Target, a class I SAM-dependent methyltransferase: MEDNVFNQMAAKYDTEDRKELANVIANEINRILDGKNYYSLLDYGGGTGLVTFQIAKHFNEILLLDSSHEMIKVAQSKIDPKQDYNFEARQLNLMEDNDLGFKADVIILSLVLLHIPDIETLLQKLFNVLNKDGMLILIDFDKNESIYHPKVHNGFVQNEIMELLTKIGFHDIEMHTFYHGKNIFMNKDASLFSSISKK

Starting antibody Fv: VH: EVQLVQSGAEVKKPGSSVKVSCKASGYIFLYYILSWVRQAPGQGLEWMGEINPLIDKTYYAQKFQGRVTITADESTSTAYMELSSLRSEDTAVYYCARRGQYAWYLDYWGQGTLVTVSS VL: NFMLTQPHSVSESPGKTVTISCTRSSGDVDINQVQWYQQRPGSAPTTVIYRNYMKASGVPDRFSGSIDSSSNSASLTISGLKTEDEADYYCQSVGQSENSMVFGGGTKLTVL

Predicted starting complex, target first:
Amino acid sequence: MEDNVFNQMAAKYDTEDRKELANVIANEINRILDGKNYYSLLDYGGGTGLVTFQIAKHFNEILLLDSSHEMIKVAQSKIDPKQDYNFEARQLNLMEDNDLGFKADVIILSLVLLHIPDIETLLQKLFNVLNKDGMLILIDFDKNESIYHPKVHNGFVQNEIMELLTKIGFHDIEMHTFYHGKNIFMNKDASLFSSISKK
Amino acid sequence: EVQLVQSGAEVKKPGSSVKVSCKASGYIFLYYILSWVRQAPGQGLEWMGEINPLIDKTYYAQKFQGRVTITADESTSTAYMELSSLRSEDTAVYYCARRGQYAWYLDYWGQGTLVTVSS
Amino acid sequence: NFMLTQPHSVSESPGKTVTISCTRSSGDVDINQVQWYQQRPGSAPTTVIYRNYMKASGVPDRFSGSIDSSSNSASLTISGLKTEDEADYYCQSVGQSENSMVFGGGTKLTVL
């Protein structure tokens, strides 16, 4: 019963297109983390963990957050107790919670910022959760003028994100486009950038 | 090997205070939260509170707010629980137990410290 | 604020299967996680199940955890019951918005 329910939910959310995009994103994040020694990861809006589980080997403690109850149930079902790391997945929305009793060395925000109307408030909250000398990895779409949706940003201009991150207090900010894909943004061709910034 | 070693049993009079220690070893002290859980004779487990040494924050169960103080000394990898204004119903075994920063389960437990409150 | 309710005691014969329930009064059991601890007389508790159904290191395969969303409850199941399984069992969970742990009242398992 329980295994069949989780398998059906995973099939609903973990489509082949989402897995392929997650593999591309995970490859870029693995490249960023290669040769670095961090202890803890917060993956904010990590969904069912398609990216998170592929980068988990770099960390000892992993927290996956998502506001979707169903996404978290799927992520929890994937956790393997035989791994060398501690992985937790919990339902939480940082825009609604007041006191966060956790910190992280690395925060990943992958394909989340486009869904957030007030990105400055979210980025400020993530800055506060980040440990000193910690790193924010941001993955999202470059601005795409062919996209319009009233509840979704149509990508971002990299210099505007850099200015916002600097305003908040991040430094050593690096950004670049790393991938051009077909039908990856509302069924349109688009590109992804990655951003690395330090606290 | 992770170990939590607690101080020895104590006998106290009503109205006094007790301070129980929990010496941690085998892991990086700052990265783990230490909880205190007590058990009166013949009774169940009762969470008292915890300390997160990484962020220097403590959290207390409402029942114990104002009577319990939990502290940590990073230089000795030792946590302390002090319970004041002792009464006979505070007679219990007091345990320290560890959890990760993000985990909501206790993975290692101290051996327990019996505190007896009697006149 | 929530409570975890367990039966006060259960008993069963060696070789049989026993199930110990843990009902959560509010908040979702299926995402707030339920842990199970075993306590033998005179000993500290030990973790047997964490994150609903994960066995702690060294715990026999005959121990398992499960969740029933419709009743907002968790269960600890011990199959092939052995006399050494005679102990007190506690469930534990947390709330989504508070940094506090709640234990169930405990269940005394007797193996006859």
């Amino acid at each position: 019963m329980e295994d069949n329910v989780f398998n059906q939910m995973a099939a609903k959310y973990d489509t082949e297109d989402r897995k392929e995009l997650a593999n591309v994103i995970a490859n870029e994040i693995n490249r960023i983390l290669d040769g670095k020694n961090y202890y803890s990861l917060l993956d904010y809006g990590g969904g069912t963990g398609l990216v998170t589980f592929q980068i988990a080997k770099h960390f000892n403690e992993i927290l996956l957050l998502d506001s979707s109850h169903e996404m978290i149930k799927v992520a929890q079902s994937k956790i393997d107790p035989k791994q060398d790391y501690n992985f937790e997945a919990r339902q939480l929305n940082l825009m609604e919670d007041n006191d966060l009793g956790f910190k992280a060395d690395v925060i990943i925000l992958s394909l989340v910022l486009l869904h957030i109307p007030d990105i400055e408030t979210l980025l400020q909250k993530l800055f506060n959760v980040l440990n000193k000398d910690g790193m924010l990895i941001l993955i999202d779409f470059d601005k795409n003028e062919s996209i319009y949706h009233p509840k979704v940003h149509n990508g971002f201009v990299q210099n505007e994100i850099m200015e916002l991150l600097t305003k908040i207090g991040f430094h050593d900010i690096e950004m670049h486009t790393f991938y051009h894909g077909k039908n990856i943004f509302m069924n349109k061709d688009a590109s992804l950038f990655s951003s690395i910034s330090k606290k | 090997e992770v170990q939590l070693v607690q101080s020895g049993a104590e006998v106290k009079k009503p109205g006094s205070s007790v301070k129980v220690s929990c010496k941690a070893s085998g892991y990086i002290f700052l990265y783990y939260i230490l909880s205190w859980v007590r058990q009166a004779p013949g009774q169940g487990l009762e969470w008292m509170g915890e300390i997160n040494p990484l962020i220097d924050k403590t959290y207390y169960a409402q029942k114990f707010q104002g009577r319990v103080t939990i502290t940590a000394d990073e230089s000795t990898s030792t946590a302390y629980m002090e319970l004041s204004s002792l009464r006979s119903e505070d007679t219990a075994v007091y345990y320290c137990a560890r959890r990760g920063q993000y985990a909501w389960y206790l993975d290692y437990w101290g051996q327990g410290t019996l505190v007896t409150v009697s006149s | 604020n929530f409570m975890l309710t367990q039966p006060h005691s259960v008993s069963e014969s060696p070789g049989k299967t026993v199930t110990i329930s843990c009902t959560r009064s509010s908040g979702d059991v299926d995402i707030n996680q339920v842990q199970w601890y075993q306590q033998r007389p005179g000993s500290a508790p030990t973790t047997v199940i964490y994150r609903n159904y994960m066995k702690a290191s060294g715990v026999p395969d005959r121990f398992s955890g499960s969740i029933d969303s419709s009743s907002n409850s968790a269960s600890l199941t011990i199959s092939g019951l052995k006399t050494e399984d005679e102990a007190d069992y506690y469930c534990q969970s947390v709330g989504q918005s508070e940094n506090s742990m709640v234990f169930g009242g405990g269940t005394k398992l007797t193996v006859l």

Binder residues carry the prefix H: (heavy chain) or L: (light chain), target residues carry none, and numbering is sequential along each chain. The site spanned strand residues including E61–L63 and F87–Q91, a helical face bearing H69, I72, K73 and Q76, and neighbouring loops. Structures and effects were computed, not measured, each effect coming from a comparison of predicted interfaces. Each variant was made from the template, the best design up to that point.

L:I31H replaced a CDR-L1 isoleucine that lay against H69, K73 and Q91 and hydrogen-bonded to Q76 through its backbone. The variant showed far poorer predicted binding. It could not be placed reliably on the target, possibly because a polar ring fitted badly where an aliphatic side chain had sat.

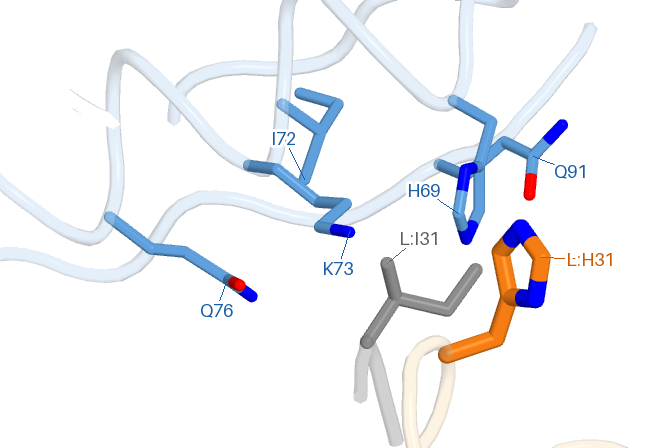
L:I31H overlaid on the template pose, with the old side chain gray, the new one orange, and target residues H69, I72, K73, Q76 and Q91 blue. Throughout, dashed lines are the polar contacts of just the one model drawn; only those that persist from model to model count as bonds in the text.

L:D30K and L:Y50R together changed a CDR-L1 aspartate, which hydrogen-bonded to H69 and formed a salt bridge with K73, and a framework tyrosine that grazed P81. According to the model, the pair sharply decreased binding. No dependable pose emerged. Repulsion between the new lysine and K73 was plausible, but neither mutation was tested alone.

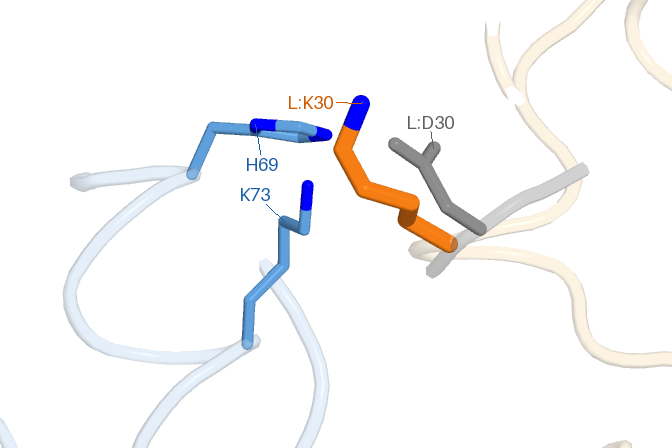
L:D30K overlaid on the template pose, beside H69 and K73.

H:I55E put an acid in place of a CDR-H2 isoleucine resting on G101 and K103. With it, the binder was predicted to grip the target far less well. Its placement was uncertain, though the cost of partly burying a charge may have contributed.

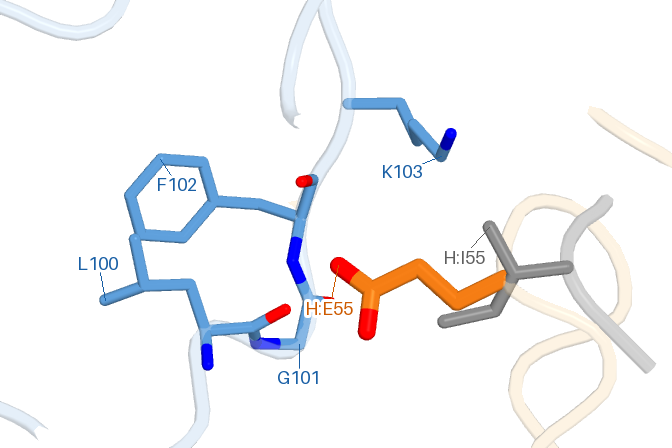
H:I55E overlaid on the template pose, with target residues L100–K103.

H:G100R added a long basic side chain at a CDR-H3 glycine that scarcely reached E61. Against the template, the variant ranked far higher for predicted binding, and it became the new template. The arginine formed a salt bridge with E61, hydrogen-bonded to the N60 backbone and lay against Y85 and N86. Elsewhere, H:Y59 gained packing with G101, H:Q101 with E61, and L:I31 with Q76. The arginine probably filled vacant space while complementing the acid.

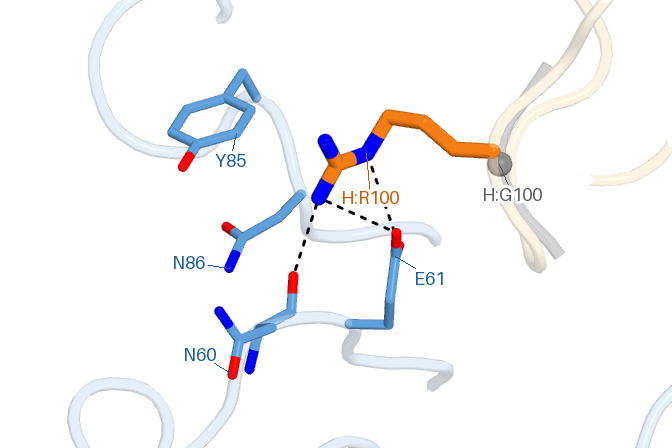
H:G100R with N60, E61, Y85 and N86.

H:Y59L was combined with L:R51I. The CDR-H2 tyrosine had contacted G101 and hydrogen-bonded to the backbone of target L100, while the CDR-L2 arginine had paired with E88 and bonded to the D84 and F87 backbones. The variant showed much poorer modelled binding and lacked a reliable pose. Aliphatic side chains could not supply those polar bonds, a likely cause, although each mutation's share was unknown.

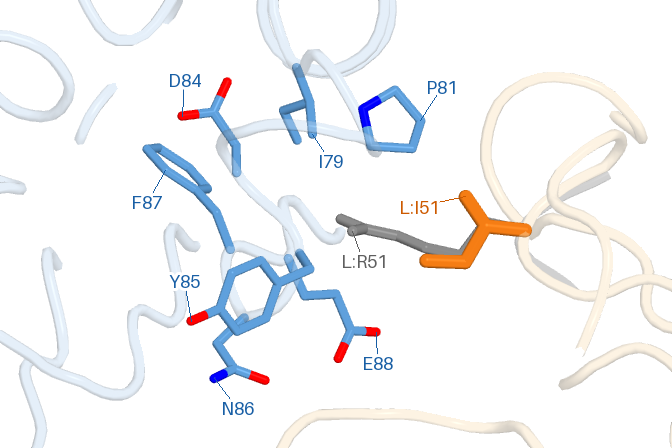
L:R51I with I79, P81 and D84–E88.

L:Q33E converted a CDR-L1 amide, hydrogen-bonded to E88, into an acid. In the model, this greatly decreased binding. The new carboxylate sat close to E88, suggesting that repulsion had replaced the bond. H:R100 also lost its packing with Y85, as did H:Y102 with E88, and new hydrogen bonds to G101 and N86 evidently did not compensate.

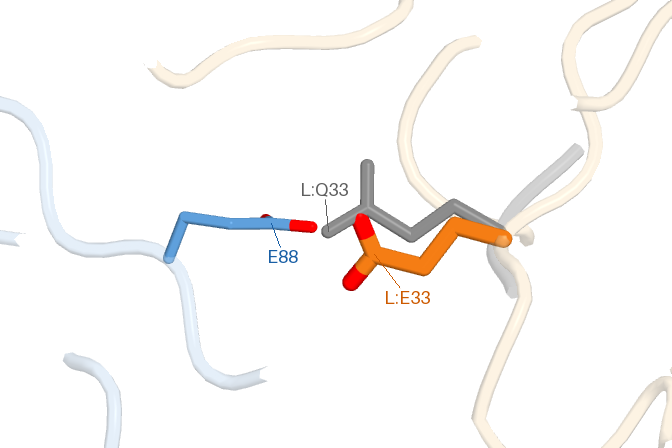
L:Q33E with E88.

H:W104F shrank the CDR-H3 aromatic side chain that leaned on R90. With this mutation, the binder was expected to grip better, and the change was carried forward. Phenylalanine still leaned on R90, so the contacts did not explain the gain.

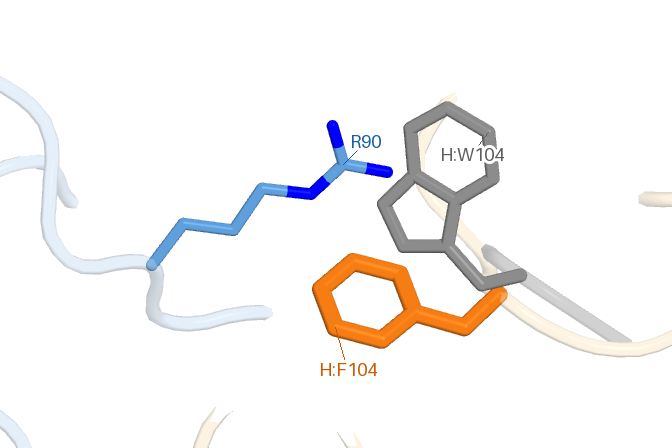
H:W104F with R90.

L:D30E lengthened the acid that paired with K73. The variant ranked about level with the template for predicted binding and was not adopted. The glutamate gave up the salt bridge and approached the like charge of E2, and H:L54 left Y39. A new salt bridge from H:K57 to D99 and a hydrogen bond from L:Q96 to Q91 may have offset these costs.

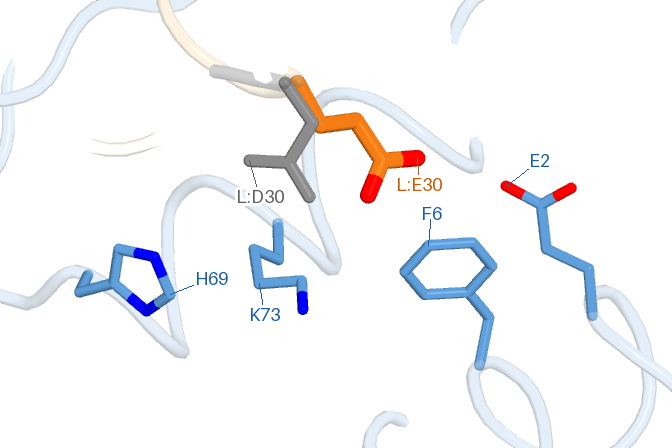
L:D30E with E2, F6, H69 and K73.

H:Y102F and L:S97K were introduced together. The CDR-H3 tyrosine had nestled among S40, E61, I62, L63, E88 and target F102 and hydrogen-bonded to the K103 backbone, whereas the CDR-L3 serine had only brushed D97 and D99. The variant showed better predicted binding, and both mutations entered the template. Phenylalanine kept the ring's packing without the hydrogen bond, the lysine formed a salt bridge with D97, and L:N99 lost contact with G101. The hydroxyl thus appeared dispensable and the charge pair may have helped, but neither mutation could be credited separately.

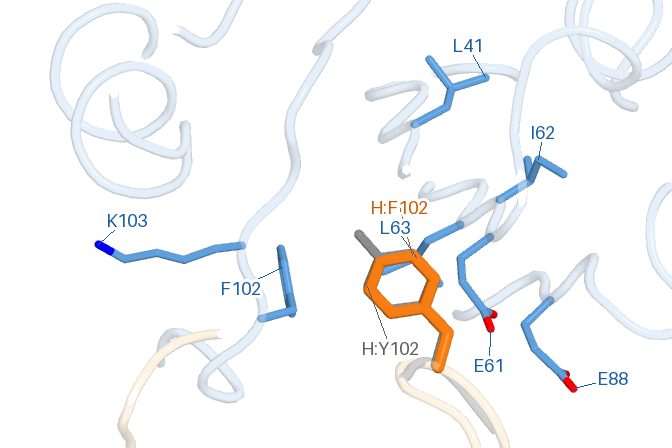
H:Y102F with target residues L41, E61–L63, E88, F102 and K103.

L:N99I replaced a CDR-L3 asparagine that touched target L100. The modelled grip was about the same, and the template was retained. Isoleucine reached both L100 and G101, H:I55 met target F102, and H:F104 met E88. H:Y59 lost its hydrogen bond to the G101 backbone, perhaps cancelling the added packing.

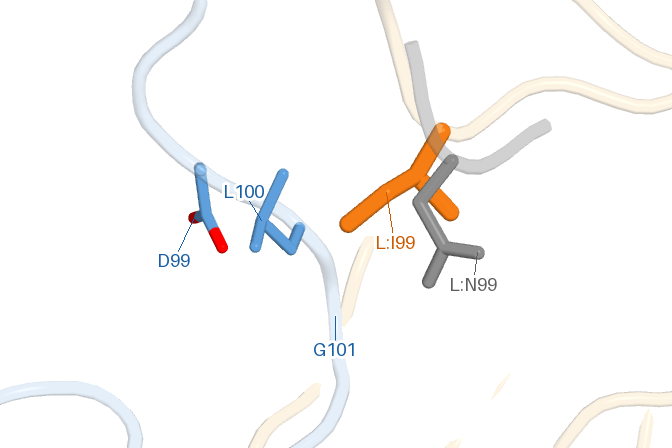
L:N99I with target residues D99, L100 and G101.

H:F102P removed the ring seated among S40, E61–L63, E88 and target F102. Compared with the template, the variant ranked far lower for computed binding. No trustworthy pose was found. Proline probably left the ring's space unfilled and may also have distorted CDR-H3.

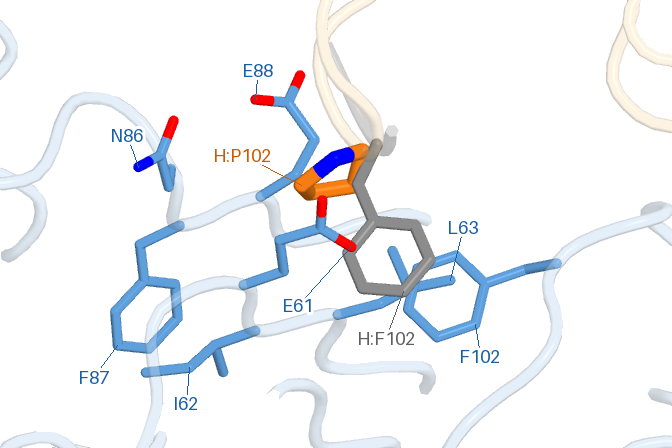
H:F102P with target residues E61–L63, N86–E88 and F102.

L:I31V trimmed a side chain that by then contacted H69, I72, K73, Q76 and Q91. The variant showed poorer predicted binding. Valine kept H69, I72 and the backbone bond to Q76 but lost the remaining packing, while H:I55 gained contact with target F102 and H:Y59 with D99. Together with the histidine result, this suggested that isoleucine's size and shape suited the helical face.

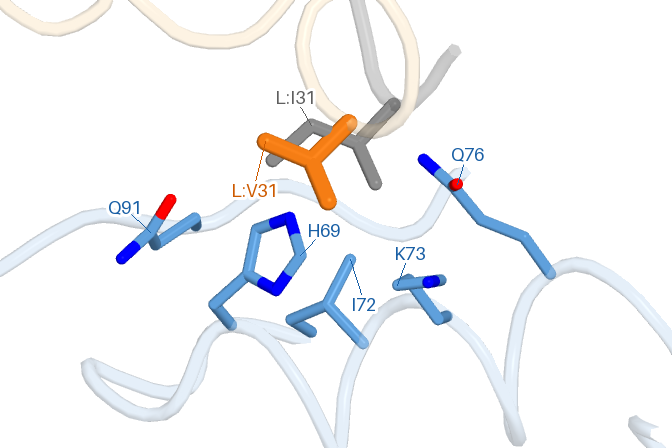
L:I31V with H69, I72, K73, Q76 and Q91.

L:D30T neutralized the salt-bridge partner of K73. According to the model, it decreased binding. Threonine only skimmed H69, K73 and Q76, and L:I31 lost its packing with Q76, although H:I55 reached target F102. Because glutamate had been tolerated even without the bridge, negative charge near K73 may have mattered more than the exact pairing.

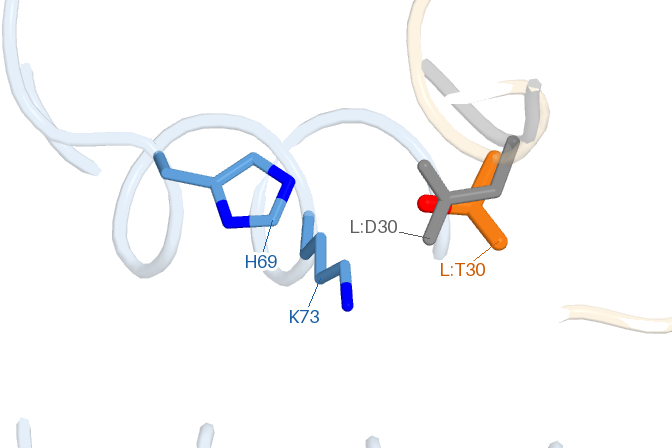
L:D30T with H69 and K73.

L:D30G and L:R51L replaced that same aspartate and the arginine that paired with E88, lay on Y85 and bonded to the D84, Y85 and F87 backbones. With both, the binder was predicted to grip less well. Glycine made only glancing contact with Q76, as did leucine with E88. L:I31 lost packing with Q76 and Q91, and L:Q33 lost its bond to E88. The missing salt bridges were a likely cause, though their effects were not separated.

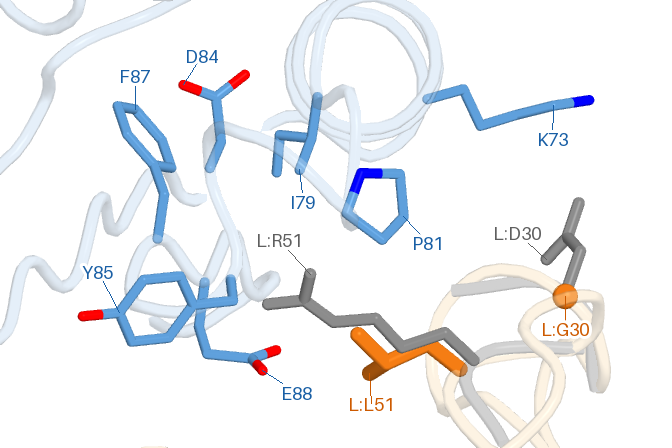
L:R51L and L:D30G with K73, I79, P81, D84, Y85, F87 and E88.

The best design carried H:G100R, H:Y102F, H:W104F and L:S97K. It ranked far above the start for predicted binding, and its interface was modelled with confidence.

Final Fv: VH: EVQLVQSGAEVKKPGSSVKVSCKASGYIFLYYILSWVRQAPGQGLEWMGEINPLIDKTYYAQKFQGRVTITADESTSTAYMELSSLRSEDTAVYYCARRRQFAFYLDYWGQGTLVTVSS VL: NFMLTQPHSVSESPGKTVTISCTRSSGDVDINQVQWYQQRPGSAPTTVIYRNYMKASGVPDRFSGSIDSSSNSASLTISGLKTEDEADYYCQSVGQKENSMVFGGGTKLTVL

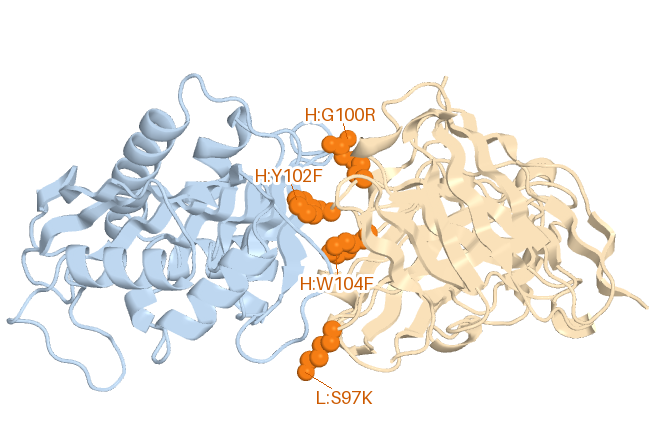
The final complex, with the target pale blue, the binder pale orange, and side chains that differ from the start as orange spheres.

Overall, the predictions favored hydrophobic packing bordered by complementary charges. In CDR-H3, that meant arginine at H:100 facing E61, an aromatic ring at H:102 on the strands, and phenylalanine over tryptophan at H:104 beside R90. On the helix, they favored isoleucine at L:31 and an acid at L:30. Near E88, they favored glutamine at L:33 over an acid. Arginine at L:51, lysine at L:97 and tyrosine at H:59 were supported only by paired mutations. The changes they argued against were acids at L:33 or H:55, proline at H:102, histidine or valine at L:31, and removal of the charges facing K73 and E88.